A patch that mixes charged and greasy side chains poses an awkward problem: a binder has to cover the nonpolar parts without stranding the charges away from water. This site, on a bacterial peptidase M15A C-terminal domain-containing protein, set helical arginines and a histidine beside loops carrying aspartates and a valine.

The target sequence: MKYFKMSEFNCKETGENEMDIHFLRRLDRLRELCKFPFVINSGFRSKKHSVEKVKSMPGTHTMGIAADVKVLNASQRYKLLKHAYAMGFKGIGIAKGFVHVDDRVTESKSWIY

The starting design, a 92-residue helical minibinder: SVAEFESTKQAVIEAARELLGGPDGPFEAEPKLSYQSPEFDEAILALYDIADAALAAAEDEDDPDAAERRAARTRELYDLQRQLIFLRKRLQ

Predicted complex (target, then binder):
Amino acid sequence: MKYFKMSEFNCKETGENEMDIHFLRRLDRLRELCKFPFVINSGFRSKKHSVEKVKSMPGTHTMGIAADVKVLNASQRYKLLKHAYAMGFKGIGIAKGFVHVDDRVTESKSWIY
Amino acid sequence: SVAEFESTKQAVIEAARELLGGPDGPFEAEPKLSYQSPEFDEAILALYDIADAALAAAEDEDDPDAAERRAARTRELYDLQRQLIFLRKRLQ
Repeated sequence: MKYFKMSEFNCKETGENEMDIHFLRRLDRLRELCKFPFVINSGFRSKKHSVEKVKSMPGTHTMGIAADVKVLNASQRYKLLKHAYAMGFKGIGIAKGFVHVDDRVTESKSWIY
Repeated sequence: SVAEFESTKQAVIEAARELLGGPDGPFEAEPKLSYQSPEFDEAILALYDIADAALAAAEDEDDPDAAERRAARTRELYDLQRQLIFLRKRLQ
């Protein structure tokens, strides 16, 4: 990885990290295209994570194929959304302070928090 | 299933060759796409390099219809690669 250390993706509740290396390769390229530093608000989530333990099926963070990337302003949000769609990330969630990207194999979805 | 993996692998190969210039285009990573290959991750990285280059080329394309066709084929290759990775994990 050119722009990240593996520890940036550790589960914030358990410290575990089972990130998919192929997703990380794609995220590294996305960061290169976006030309601003990525702060990873959330990467891997253990099945024991408080958000994940109540789910009947593993979420994309538990599958190791998702990241929530901090965005500070409209310019960063726009760049991240533009390049994430162009690279075919299939899950895109938009929040005021971050954008969720994932490599789900199911149908493409975008949502607001 | 092994059958789903093999079918998806063939689709990946065809999509990659289309981006490399046709059905007979050179694709050195093809032998490494076996679900049992220790070099599978390397082959996927090579496929991502092909797709990344194709996306960049679409941005330089003057004809907007041709640019969108190339971009769509590129996203199809990304999608097929994700499916192949997923199917391989299920076979392990």

Every structure and binding outcome here was computed, not measured. Each candidate carried mutations in the binder and was compared with the baseline, the best design up to that point.

## R82W

The binder's R82 formed a salt bridge with the target's D103, hydrogen-bonded to the G88 backbone and lay near the positive R26 and K90. R82W was predicted to destabilize the complex severely. No reliable binding arrangement emerged, perhaps because tryptophan could not replace the charge pairing.

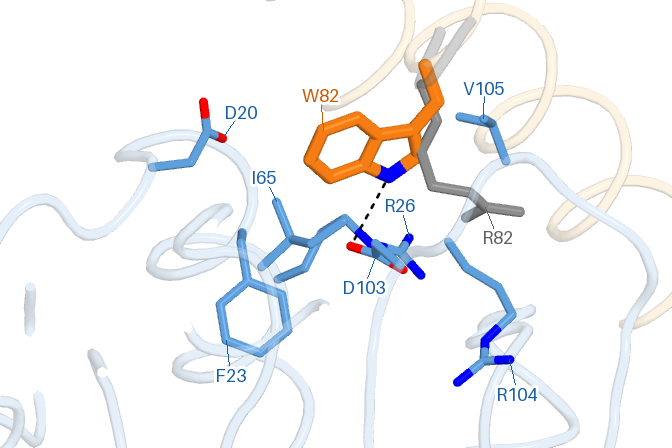
R82W near the target's D20, R26 and D103, with the old side chain gray, the new one orange and target residues blue. These views use one predicted model apiece and draw its polar contacts as dashes; the description keeps to bonds found in a majority of the models.

## F86Y

F86Y added a hydroxyl to a ring resting on the target's V105. The predicted effect was neutral. Tyrosine kept that contact, and the binder's R82 gained a hydrogen bond to the target's R104 backbone, without evident benefit. Phenylalanine stayed.

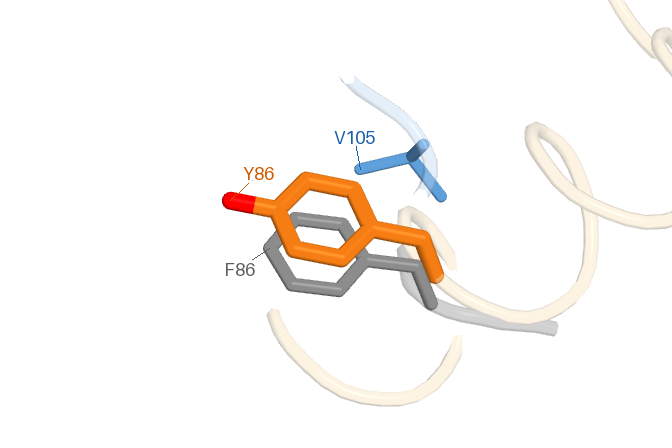
F86Y beside the target's V105.

## L45E/K89R

L45 leaned on the target's R25, while K89 paired with its D20. With L45E/K89R, the modelled interface was about as good as before. E45 added a salt bridge to R25 and a hydrogen bond to H22, and R89 still paired with D20. The cost of taking glutamate out of water may have offset the new bonds; neither mutation was kept.

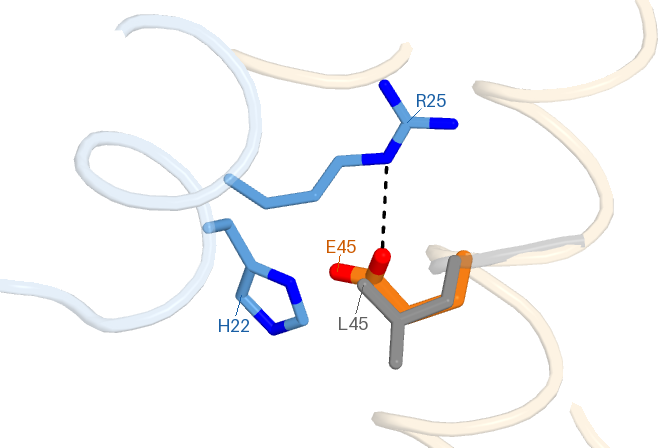
L45E with the target's H22 and R25.

## D41I/D52E

D41 touched the target's I21 and hydrogen-bonded to H22; D52 paired with R25 and lay against R29. D41I/D52E was expected to be a far weaker binder. It had no dependable pose, and either the lost hydrogen bond or the longer acid could have been responsible.

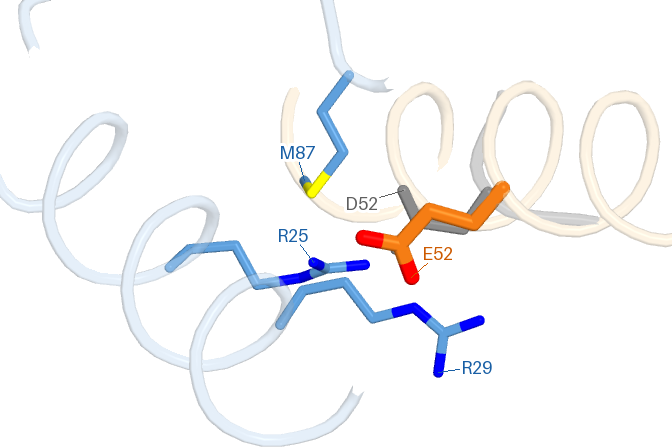
D52E, overlaid on the baseline's pose, near the target's R25 and R29.

## F86R

F86R put a flexible cation in place of the ring on the target's V105. The modelled interface deteriorated sharply. Arginine still reached V105, but probably covered the valine less well than a flat aromatic face.

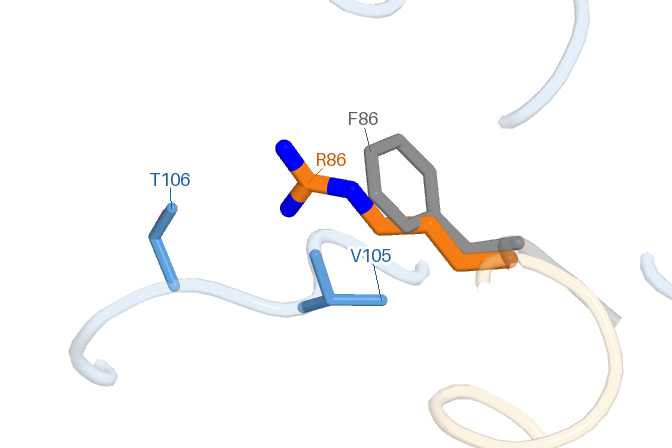
F86R near the target's V105 and T106.

## R82L

R82L substituted a hydrocarbon for the arginine paired with the target's D103. This candidate was predicted to bind much worse. Its placement was uncertain, plausibly because leucine offered the aspartate neither charge nor hydrogen bonds.

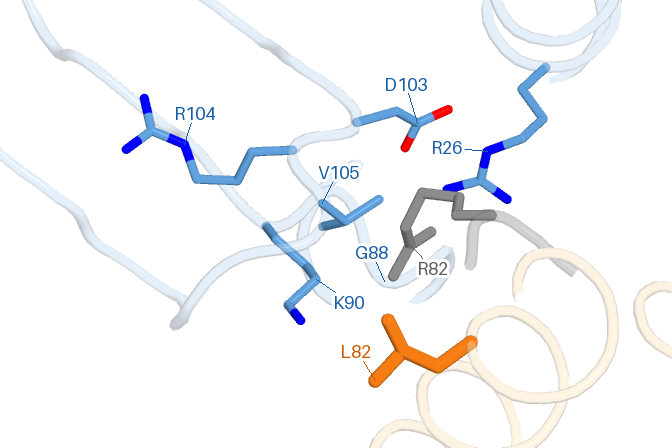
R82L, overlaid on the baseline's pose, near the target's K90 and D103.

## I85V/F86Q

I85 rested on the target's H22, and neighboring F86 on V105. The predicted effect of I85V/F86Q was negative. Both contacts survived, so thinner nonpolar coverage was a possible cause, though the two mutations could not be separated.

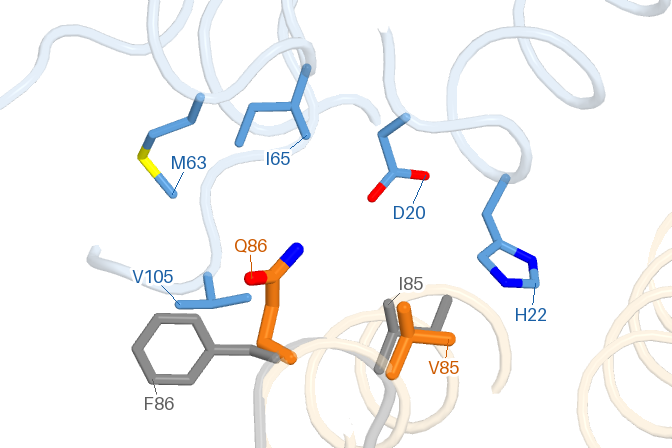
I85V/F86Q with the target's H22 and V105.

## D52S

D52S removed the charge facing the target's R25 and R29. A much weaker binder was expected. The model could not place it with confidence, suggesting that a hydroxyl was no substitute for a carboxylate here.

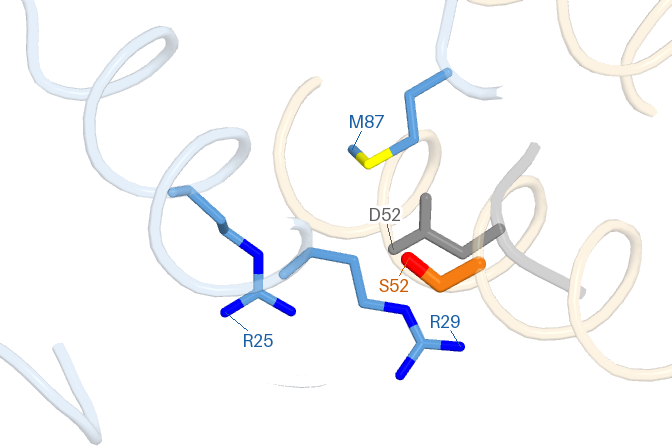
D52S near the target's R25 and R29.

## Y48W/R82T

Y48 lay across the target's H22, R25 and R26, and R82 paired with D103. Together, Y48W/R82T were predicted to destabilize the complex greatly. No trustworthy pose was found. Losing R82 might have sufficed, given the earlier candidates, so tryptophan's own effect remained unknown.

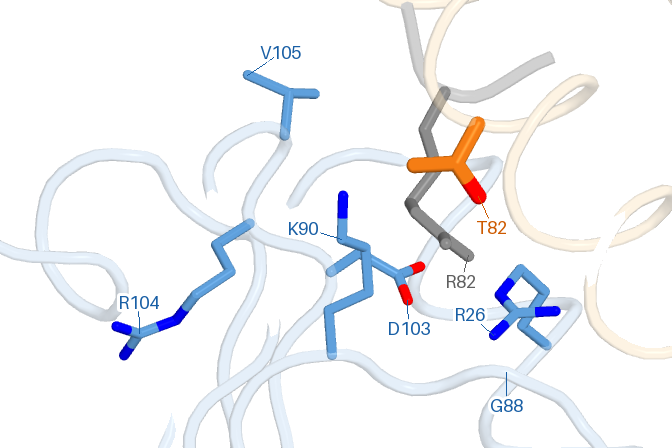
R82T near the target's K90 and D103.

## Q83I

Q83I changed a residue that only grazed the target's V105. The predicted effect was strongly negative. The candidate had no convincing docked position, a result that so faint an original contact did not explain.

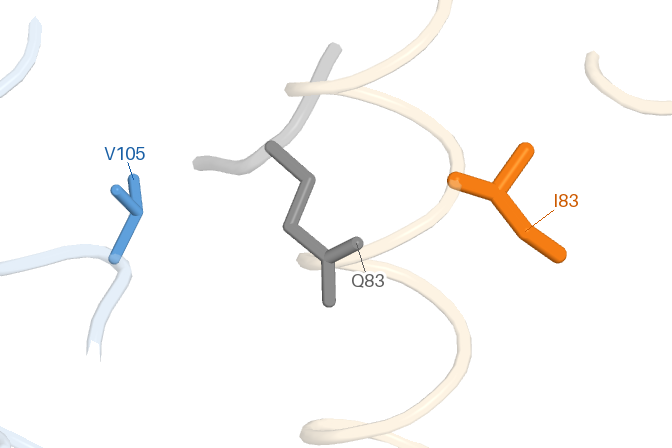
Q83I, overlaid on the baseline's pose, beside the target's V105.

## G25P/D79S

The binder's G25 sat in a loop without lasting target contact, while D79 formed a salt bridge with the target's K90. G25P/D79S was predicted to bind better and became the baseline. P25 made no steady contact either, S79 merely brushed K90, and the binder's L55 lost touch with the target's M87. The contacts did not explain the gain; proline may have stiffened the loop, but neither mutation was tried alone.

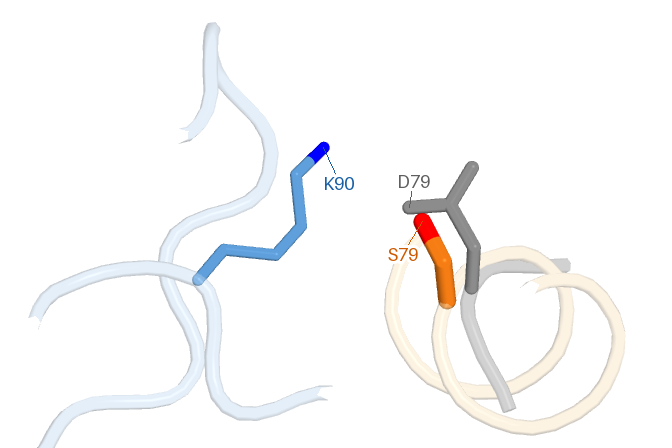
D79S beside the target's K90.

## D52A

In this baseline, D52 formed salt bridges with the target's R25 and R29. With D52A, the modelled interface deteriorated badly. Alanine hardly reached R29, and the binder's L55 and R75 lost their contacts with the target's A86 and Y85, respectively. The aspartate seemed to hold the surrounding interface in place.

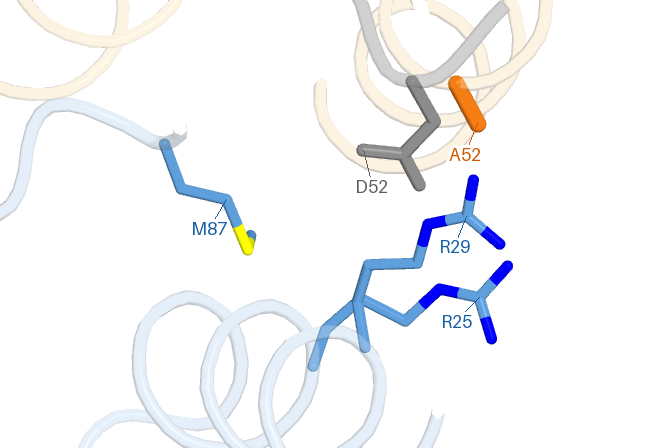
D52A near the target's R25 and R29.

## Y48L

Y48L put a smaller, aliphatic side chain where tyrosine met the target's H22, R25 and R26. It was predicted to stabilize the complex and was carried forward. Leucine kept those partners, while the binder's L45 gained contact with H22 and L55 regained M87. Less bulk may have let the helix sit more snugly.

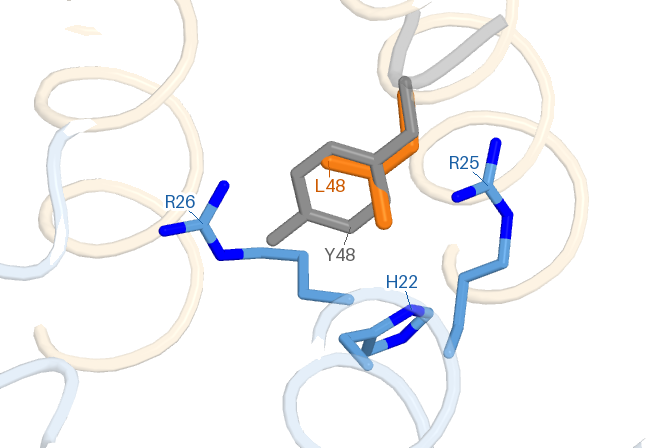
Y48L against the target's H22, R25 and R26.

## R82D

R82D reversed the charge of a residue that now bridged the target's D20 and D103 and touched V105. Predicted binding was far worse. No credible pose remained, most likely because an acid between acids turned attraction into repulsion.

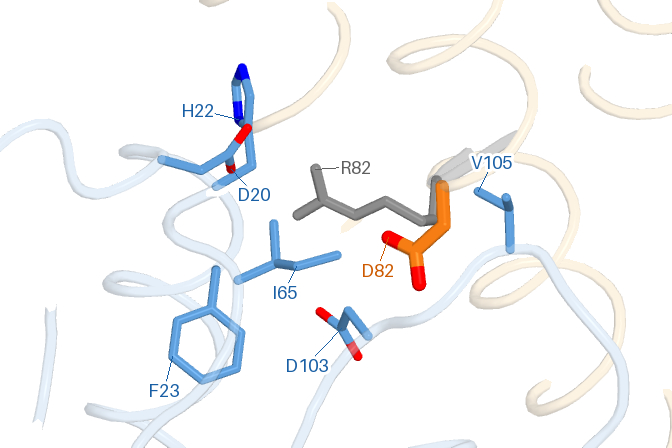
R82D, overlaid on the baseline's pose, near the target's D20 and D103.

## L45A/D49G

L45 covered the target's H22 and R25, and D49 paired with R25. L45A/D49G was expected to be a much weaker binder. Its position on the target was unresolved. Lost packing, lost charge and glycine's tendency to loosen helices could each have contributed.

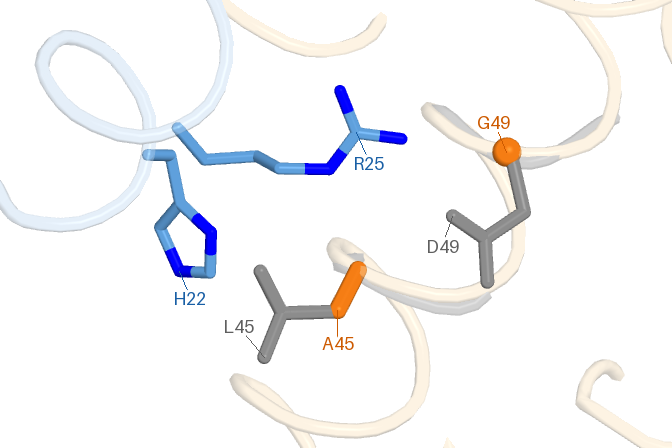
L45A/D49G, overlaid on the baseline's pose, with the target's H22 and R25.

## E59M

E59M altered a position on the binder's second helix with no persistent target contact. The modelled interface improved, making this the baseline. Methionine lightly touched the target's L33, while the binder's L55 again lost M87. A nonpolar side chain may have suited the nearby leucine, though such a slight contact was at best a partial explanation.

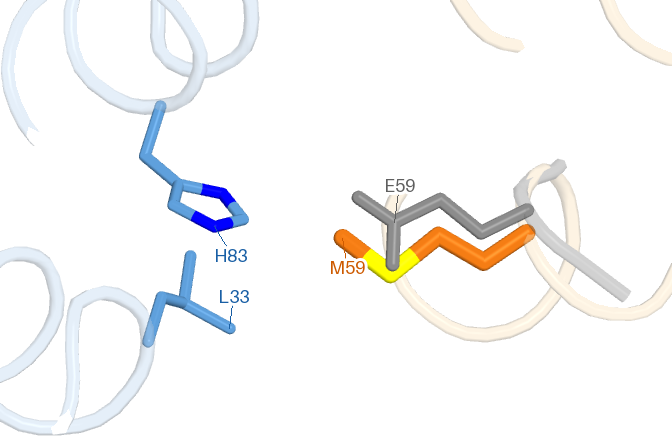
E59M near the target's L33 and H83.

## F86L

F86L kept a hydrophobic residue opposite the target's V105 but removed the ring that had touched it. The predicted effect was large and negative. No well-defined complex resulted, suggesting that aromatic shape or reach mattered beyond greasiness.

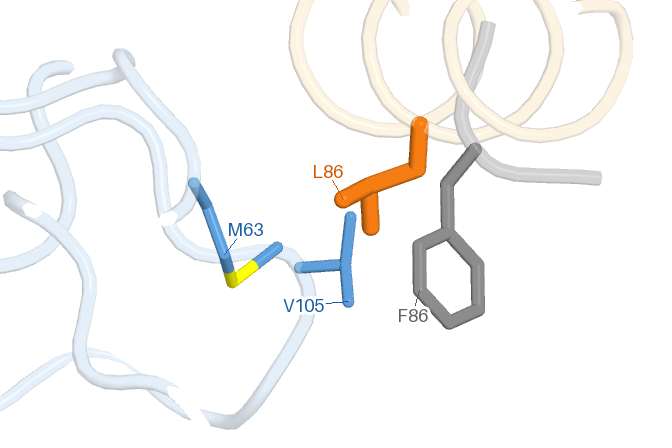
F86L, overlaid on the baseline's pose, near the target's M63 and V105.

## I44D/D49R

I44 sat against the target's H22, and D49 paired with R25. I44D/D49R was predicted to bind far worse. The model settled on no reliable arrangement. Setting arginine against arginine and replacing a nonpolar contact with an acid were both plausible causes.

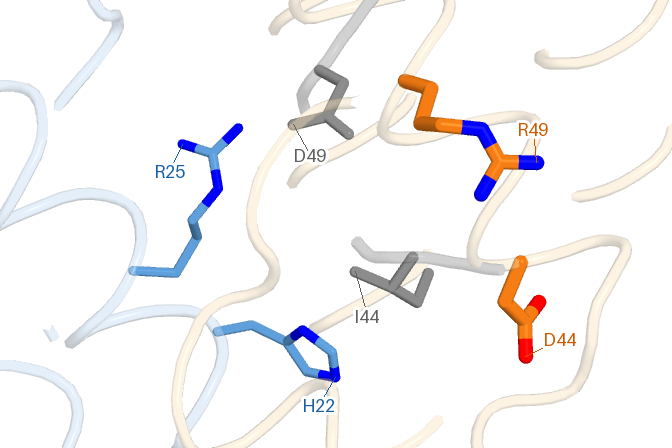
I44D/D49R, overlaid on the baseline's pose, with the target's H22 and R25.

## The resulting design

The best design combined G25P/Y48L/E59M/D79S. It was expected to be a far stronger binder than the starting design, and its interface was modelled with confidence.

Its sequence: SVAEFESTKQAVIEAARELLGGPDPPFEAEPKLSYQSPEFDEAILALLDIADAALAAAMDEDDPDAAERRAARTRELYSLQRQLIFLRKRLQ

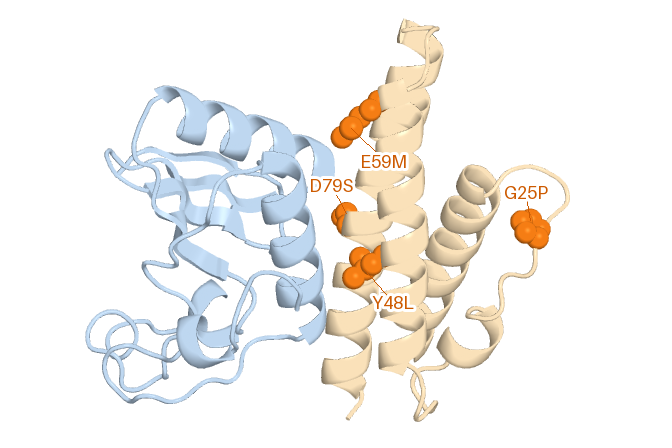
The whole final complex, with the target pale blue, the binder pale orange and the mutated side chains as orange spheres.

## What the target wanted

The predictions favored matched charges on both contacting helices. The binder's D52, supported by D49, answered the target's R25, while R82, supported by K89, met the acidic D20 and D103 region. The evidence was clearest for aspartate at 52 and arginine at 82, where every replacement tried alone sharply weakened predicted binding.

Around these charges, the models favored well-fitted nonpolar side chains: leucine over tyrosine at binder position 48, against the target's H22, R25 and R26, and phenylalanine or tyrosine at 86, against V105. The binder's I44, L45 and I85 also covered H22, and D41 hydrogen-bonded to it, though these were only changed alongside other residues. Methionine was preferred to glutamate at 59, near the target's L33.

The changes to avoid, by these predictions, were neutralizing D52, neutralizing or reversing R82, removing the ring at 86 and putting isoleucine at 83. Salt bridges were not valuable in themselves: the candidate that added one at 45 gained nothing, and the one that gave up D79's was predicted to bind better.